# Recognition of a Microbacteriaceae arginase by a helical minibinder

The target is an arginase from Microbacteriaceae, possibly a single domain of the protein. Arginases hydrolyse arginine to ornithine and urea.

Target sequence: MTGPVFLVMPQWQGSPSSRAMQLIDGAAAIKEDLPESARREVPVPLEAGDALGTPAARLSSLLRARASALEILRELEGPAITLGGDCASTLPGLERVVERHGAERVAVLWFDAHPDLQHPSTSPSGAVSGMALRHALGDGIDDLAFPDPVGATHVTLVGSRAIDDEEDIELERRALHRIGHIFDATVDVEPDPAPLAAAVRDRLEDLVRDHGVSHVYVHVDLDVLDPSEFAAVHAPVPFGLSVAQLTAAIRAATETVPLAGAAVCEFAPADRAAADEDLPTVLRVLAALTARSRNDGA

Starting binder, 77 residues: SKAKVEMLYKKLKDKQNYMEGLEKIYYDGGLQGDEEFSDFYHFVDSQYKKMRKKIIKKIQELTGKSYEEVIKIHKKY

The predicted pose of the binder on its target:
Amino acid sequence: MTGPVFLVMPQWQGSPSSRAMQLIDGAAAIKEDLPESARREVPVPLEAGDALGTPAARLSSLLRARASALEILRELEGPAITLGGDCASTLPGLERVVERHGAERVAVLWFDAHPDLQHPSTSPSGAVSGMALRHALGDGIDDLAFPDPVGATHVTLVGSRAIDDEEDIELERRALHRIGHIFDATVDVEPDPAPLAAAVRDRLEDLVRDHGVSHVYVHVDLDVLDPSEFAAVHAPVPFGLSVAQLTAAIRAATETVPLAGAAVCEFAPADRAAADEDLPTVLRVLAALTARSRNDGA
Amino acid sequence: SKAKVEMLYKKLKDKQNYMEGLEKIYYDGGLQGDEEFSDFYHFVDSQYKKMRKKIIKKIQELTGKSYEEVIKIHKKY
């Protein structure tokens, strides 16, 4: 049995950053450490594209990249790990997992400093990376929203730093209240890695028992990590997870429920030295995602 | 629960200590004229204030204590 396929998706068009194209370099750096036989490359458009009359920035290029990714994914027999790219690069892999297994059978772990629940009508930038989970839940821009949505009860946010936002964003707050569970980095995470890992295991066991979940999709935005642990992201948010907390939680998830797919997003090194410095951490995250399949193959 | 409340008080103390150190670097170190460091400091400070407010609110929810009661206990850590 071979391990998972790595889907290299150097998508930058979902990012609000003025340096969004560094995400191309991040995906390329990860790719260099992977065997050619284990990876497939998504032909992401070179052009920024346009919004097609919607509030979503660069929508035309995002739709083309997603369609290309889905063509590849539908030919694969096993799980795929997307190497993004911005956070919207998670969408085709997650959509394929839902197609394959049915939304009721799939738990989603969303490791991210941000919930990615912005609504297109209120997004400051129109950047789809901040709306990725909203569209997976079936809401937002019609062409982006999943036709067969992920169930909000099956979503677990891990490491979010959503401190109460006094002003405002009712649509985001309502969406957040629908989410099945939240391990907030601020109020729900202890310094030692073991408690979070145990809580993730318990949460997935509850979903198996109560909802018949059989598979998990794992979304990892690297900005879930504390900036002292990982620097090569565009939106560093202080007071994040350690690498040990993240990798222990991922291992607990894949030990409890088979991995259906994953994405690792937002690696944005400014130059080659920055890429070399942070790449070992990215490889540790990938090792945690693949640990069960390597052991099962024994 | 009781263990979660204790963890939250410790987190408040640890993050307060971190911010006090950063504040000394910024003000006592004379970095207010450095635009990049000033932007960094103010961003981290704003995130800290949001985090602190959230932790205090959560302690109040779990314990039923007033803001003043929570602050009094926090000072003892």

The site consists mostly of loops. One target segment, D184 to E190, offers acidic side chains, backbone hydrogen-bonding groups and the small surfaces of T186 and V187. Another presents the nonpolar pair P238 and F239. The binder meets both with two helices, using K4 to Y18 along the first and F43 to K58 along the second.

All structures and binding outcomes here are computed predictions, not measurements. Each variant is made from, and compared with, the running best, initially the starting binder.

## K to I at position 54

Replacing K with I at position 54 leaves predicted binding essentially unchanged, and the running best stands. The lysine forms a salt bridge with target D184 and rests against T186 and V187, whereas isoleucine touches target A162 instead. The new nonpolar contact may offset those lost.

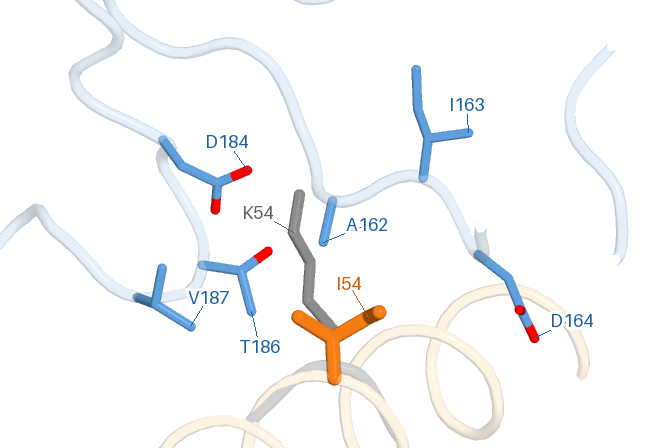
K to I at position 54, with the old side chain gray, the new orange, and target residues including A162, D184 and T186 blue. Each close-up shows one of several predicted models, with close polar atoms joined by dashes; only those that persist from model to model count as bonds in the text.

## K to T at position 11

K to T at position 11 is predicted to destabilize the complex. This first-helix lysine hydrogen-bonds to the target backbone at A185, T186 and V189 and lies against T186. The variant cannot be placed reliably, but threonine is probably too short to make those bonds.

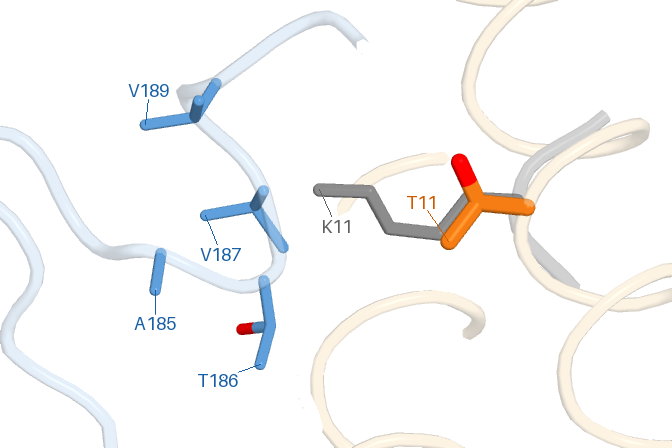
K to T at position 11, with target A185, T186, V187 and V189.

## E to N at position 36

With E to N at position 36, predicted affinity increases, and the variant becomes the running best. Neither residue makes a persistent target contact from this second-helix position, so direct contacts do not explain the gain.

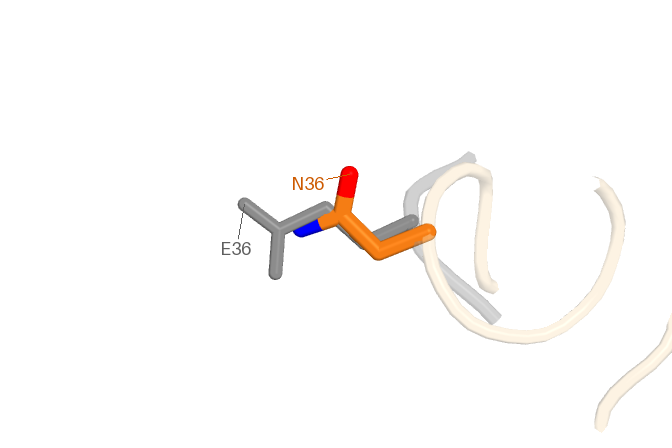
E to N at position 36, with no target residue near enough to draw.

## M to H at position 7, L to K at position 8

Combining M to H at position 7 with L to K at position 8 gives a far poorer predicted binder. Position 7 moves from target E190 to P191, and lysine only grazes target V187, where leucine had packed. The binder shifts, losing the salt bridge from its K4 to target D188, although its D34 now reaches target S18 and R19. Weaker nonpolar packing may contribute, but the replacements cannot be judged separately.

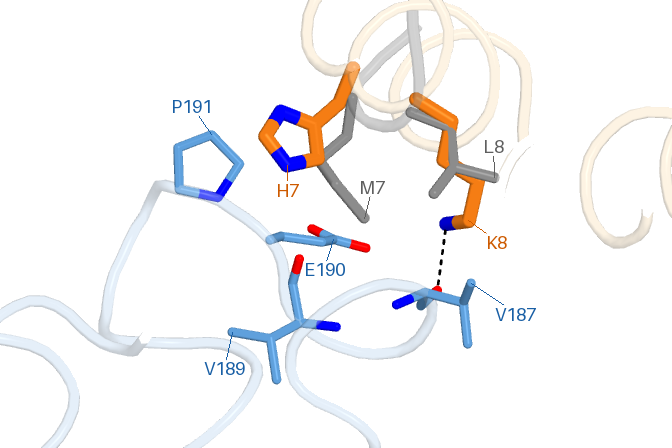
M to H at position 7 and L to K at position 8 near target V187, E190 and P191, with the old binder overlaid on the new pose.

## Y to F at position 18, K to N at position 53

The modelled interface deteriorates with Y to F at position 18 and K to N at position 53. Binder Y18 lies against target F239, and binder K53 brushes target E166. Neither new residue holds a steady contact, and either loss could matter.

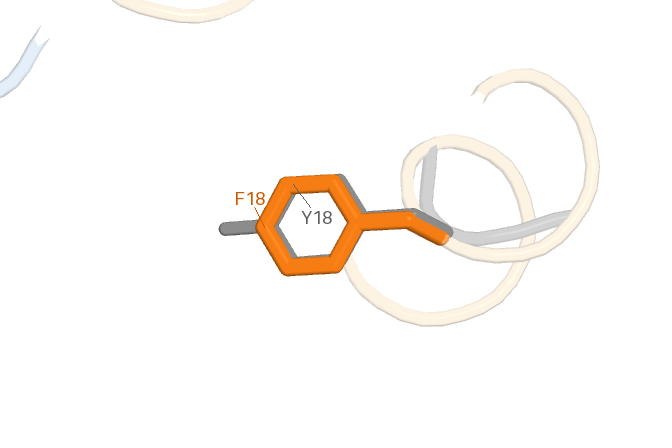
Y to F at position 18, with the old binder overlaid on the new pose and no target residue near enough to draw.

## K to T at position 11, alongside N36

In the binder carrying N36, K to T at position 11 greatly reduces predicted binding. Again no dependable binding arrangement emerges, which suggests that the lysine's hydrogen bonds to the target backbone anchor the first helix.

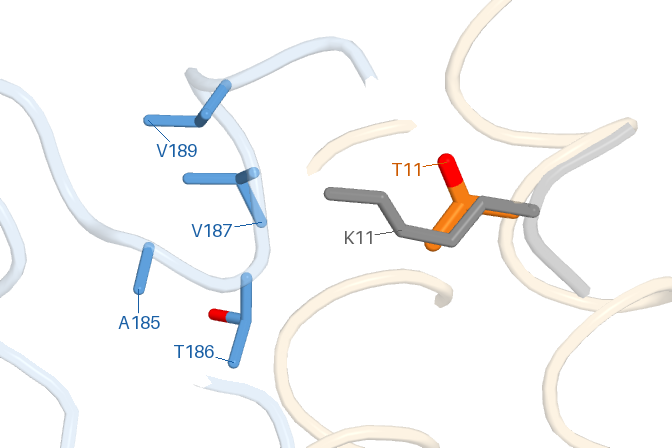
K to T at position 11, beside target A185, T186, V187 and V189.

## Y to F at position 48, K to R at position 54

Y to F at position 48 with K to R at position 54 leaves predicted affinity about level, and neither is kept. The ring at 48 still meets target F239, while arginine retains the salt bridge to target D184 and adds a hydrogen bond to the R161 backbone. As the binder shifts, its K15 pairs with target D226, but its F43 and Q47 leave target P238. Gains and losses appear to cancel.

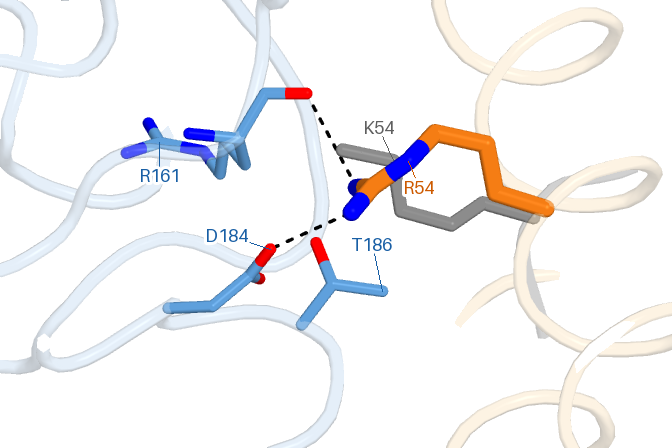
K to R at position 54 near target R161, D184 and T186, with the old binder overlaid on the new pose.

## M to R at position 7

Predicted affinity decreases with M to R at position 7. Arginine lies against target E190, as methionine does, and adds a salt bridge to it. An exposed charge pair may return too little to repay the cost of shedding water and ordering a flexible side chain.

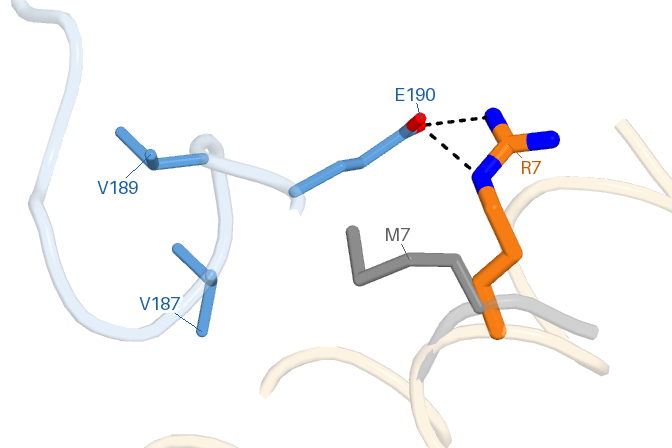
M to R at position 7, with target V187, V189 and E190.

## K to N at position 53, I to E at position 55

Together, K to N at position 53 and I to E at position 55 reduce predicted binding. The faint contact between position 53 and target E166 disappears, while glutamate takes isoleucine's place against target T186. A carboxylate may be unwelcome beside this acidic segment, though its effect is not isolated.

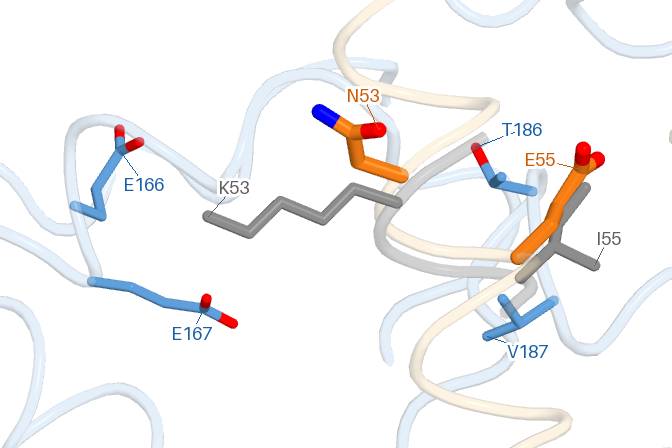
K to N at position 53 and I to E at position 55, with target E166, T186 and V187.

## K to R at position 54, I to W at position 55

K to R at position 54 with I to W at position 55 is predicted to destabilize the complex severely. Both original residues touch target T186, and the variant has no reliable placement. Because arginine was tolerated in an earlier pairing, tryptophan's bulk is the likelier cause.

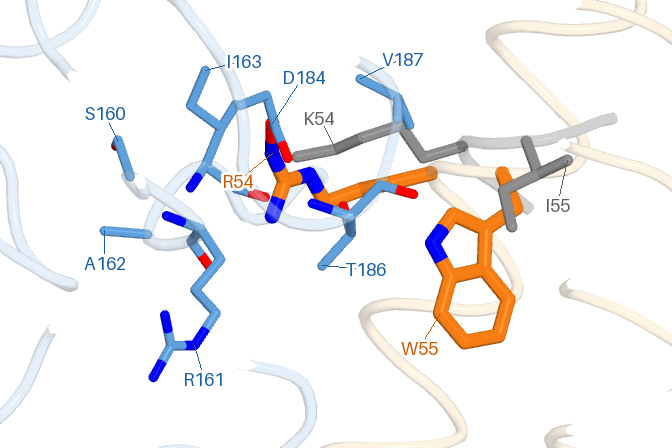
K to R at position 54 and I to W at position 55, with target R161, D184, T186 and V187.

## V to W at position 44, Q to Y at position 47

Predicted binding falls steeply with V to W at position 44 and Q to Y at position 47. Where valine only skims target P238 and F239, tryptophan presses against both and P227. Tyrosine adds target V237 to glutamine's contact with P238. The added contacts do not explain the decline, though two large rings may hinder seating of the helix.

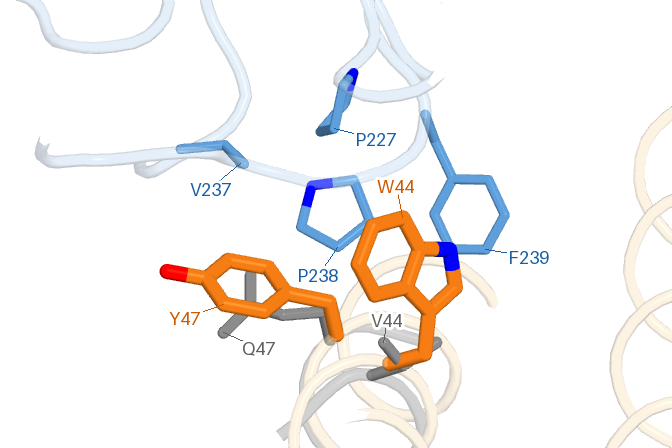
V to W at position 44 and Q to Y at position 47, with target P227, V237, P238 and F239.

## I to Q at position 55, K to Y at position 57

The variant with I to Q at position 55 and K to Y at position 57 is a poorer predicted binder. Glutamine stays against target T186 and hydrogen-bonds to its backbone, while binder K11 loses its own bond there, so the two may compete. Position 57 has no lasting target contact before or after, but an indirect effect remains possible.

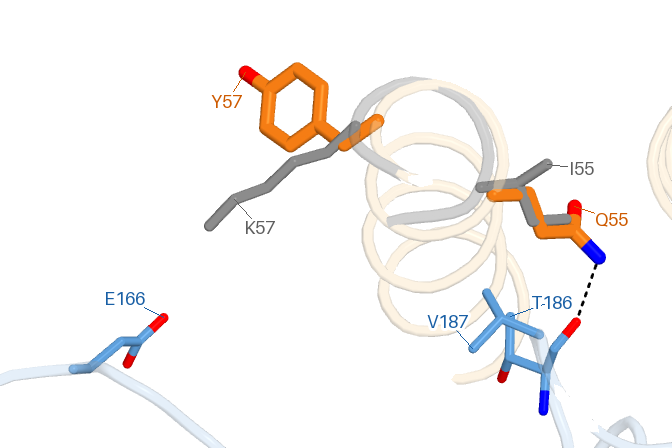
I to Q at position 55 and K to Y at position 57, with target E166, T186 and V187.

## K to F at position 54

K to F at position 54 makes the modelled interface deteriorate sharply. Phenylalanine keeps the packing against target T186 and V187 but loses the D184 salt bridge. Isoleucine lost that bridge without penalty, so the large, rigid ring is probably a poor fit here.

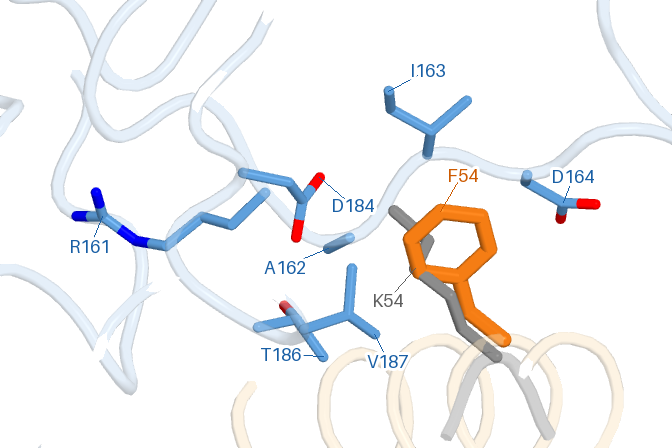
K to F at position 54, with target A162, D184, T186 and V187.

## K to L at position 15

With K to L at position 15, predicted affinity decreases greatly. Leucine touches target F239, as lysine does, but binder F43 and Q47 lose target P238, and binder Y48 loses F239. A branched side chain without a polar tip may alter how the helices settle on this loop.

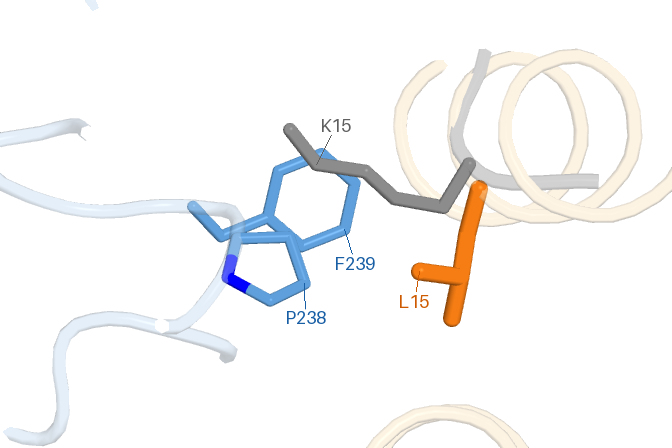
K to L at position 15 near target P238 and F239, with the old binder overlaid on the new pose.

## M to W at position 7, F to Q at position 43

M to W at position 7 with F to Q at position 43 is predicted to stabilize the complex, and both join N36 in the running best. Methionine touches only target E190, whereas tryptophan spreads across V187, V189 and E190 and hydrogen-bonds to E190.

Glutamine retains little of phenylalanine's contact with target P238, but binder V44 now packs there, and binder Q47 reaches target V237 and the R161 backbone. Binder K11 loses its bond to target V189. The gain could come from the broad indole ring, the adjusted second-helix contacts, or both.

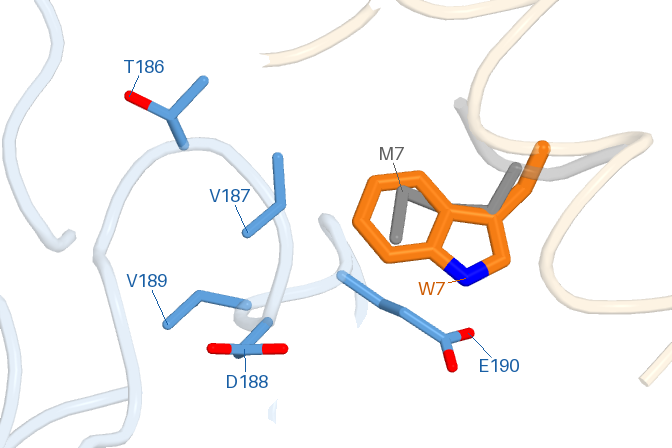
M to W at position 7, with target V187, V189 and E190.

## K to Q at position 15

Predicted binding is improved by K to Q at position 15, which is carried forward. Glutamine keeps the contact with target F239, adds P238, and hydrogen-bonds to D226 and the F239 backbone. The binder shifts, restoring the bond from its K11 to target V189 but giving up its K4 salt bridge to target D188 and its W7 hydrogen bond to target E190. An amide can both donate and accept hydrogen bonds, which may explain its advantage over lysine and leucine.

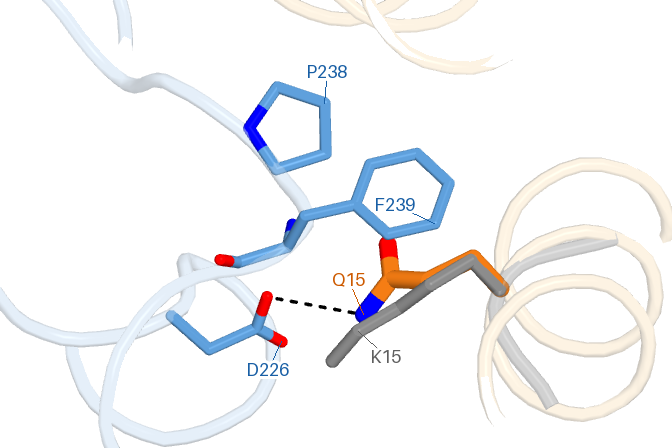
K to Q at position 15 near target D226, P238 and F239, with the old binder overlaid on the new pose.

## V to Y at position 44, K to Y at position 54

V to Y at position 44 with K to Y at position 54 lowers predicted affinity. Binder Y44 meets the same target prolines as valine: P227, P236 and P238. Binder Y54 trades the salt bridge to target D184 and a hydrogen bond to T186 for packing against V187. Either ring may be responsible, since aromatic variants at both positions fared poorly before.

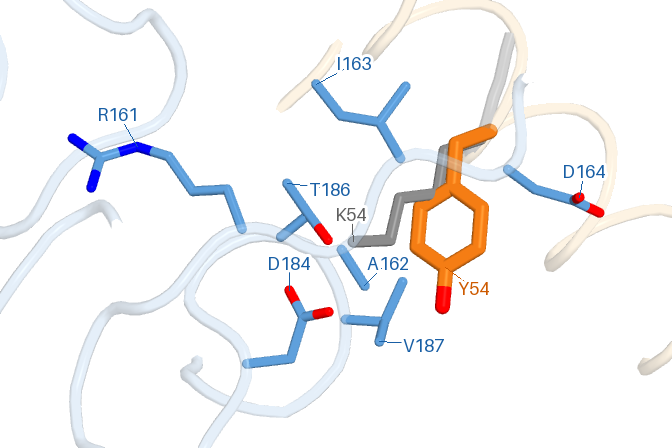
K to Y at position 54, with target D184, T186 and V187.

## What the predictions favor

The overall best design carries M to W at position 7, K to Q at position 15, E to N at position 36 and F to Q at position 43. It is a far better predicted binder than the start, and its interface is modelled with confidence.

Final sequence: SKAKVEWLYKKLKDQQNYMEGLEKIYYDGGLQGDENFSDFYHQVDSQYKKMRKKIIKKIQELTGKSYEEVIKIHKKY

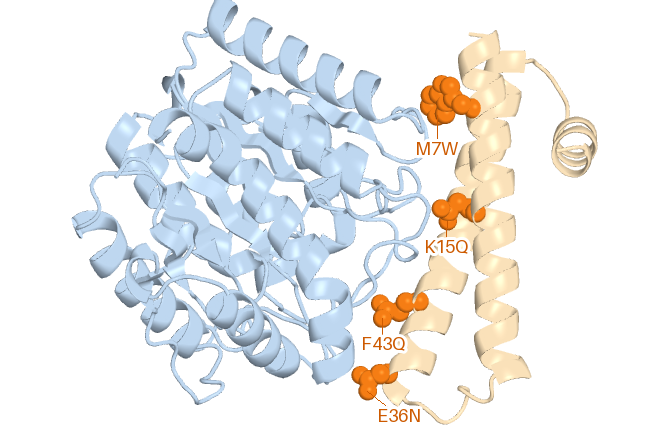
The final complex, with the target pale blue, the binder pale orange, and side chains that differ from the start as orange spheres.

On the binder's first helix, the predictions favor lysine at 11 to reach the backbone of target A185, T186 and V189, and glutamine at 15 to link target D226 and F239. Tryptophan at 7, covering target V187 to P191, is favored jointly with glutamine at 43, which finally bonds to the backbone of target H234.

On the second helix, they favor neutral asparagine over glutamate at 36. In the final model it hydrogen-bonds to target R19 and Q22, contacts not evident when it was introduced. Binder V44, Q47, Y48, M51 and I55 pack across the target's proline-rich surface, F239 and T186. Position 54 keeps lysine, though isoleucine and, in one pairing, arginine are tolerated.

The predictions disfavor threonine at 11, leucine at 15, arginine at 7 and phenylalanine at 54. Paired replacements also argue, less conclusively, against large rings at 44 and 47 and polar or bulky residues at 55. An added contact or salt bridge does not by itself ensure better predicted binding.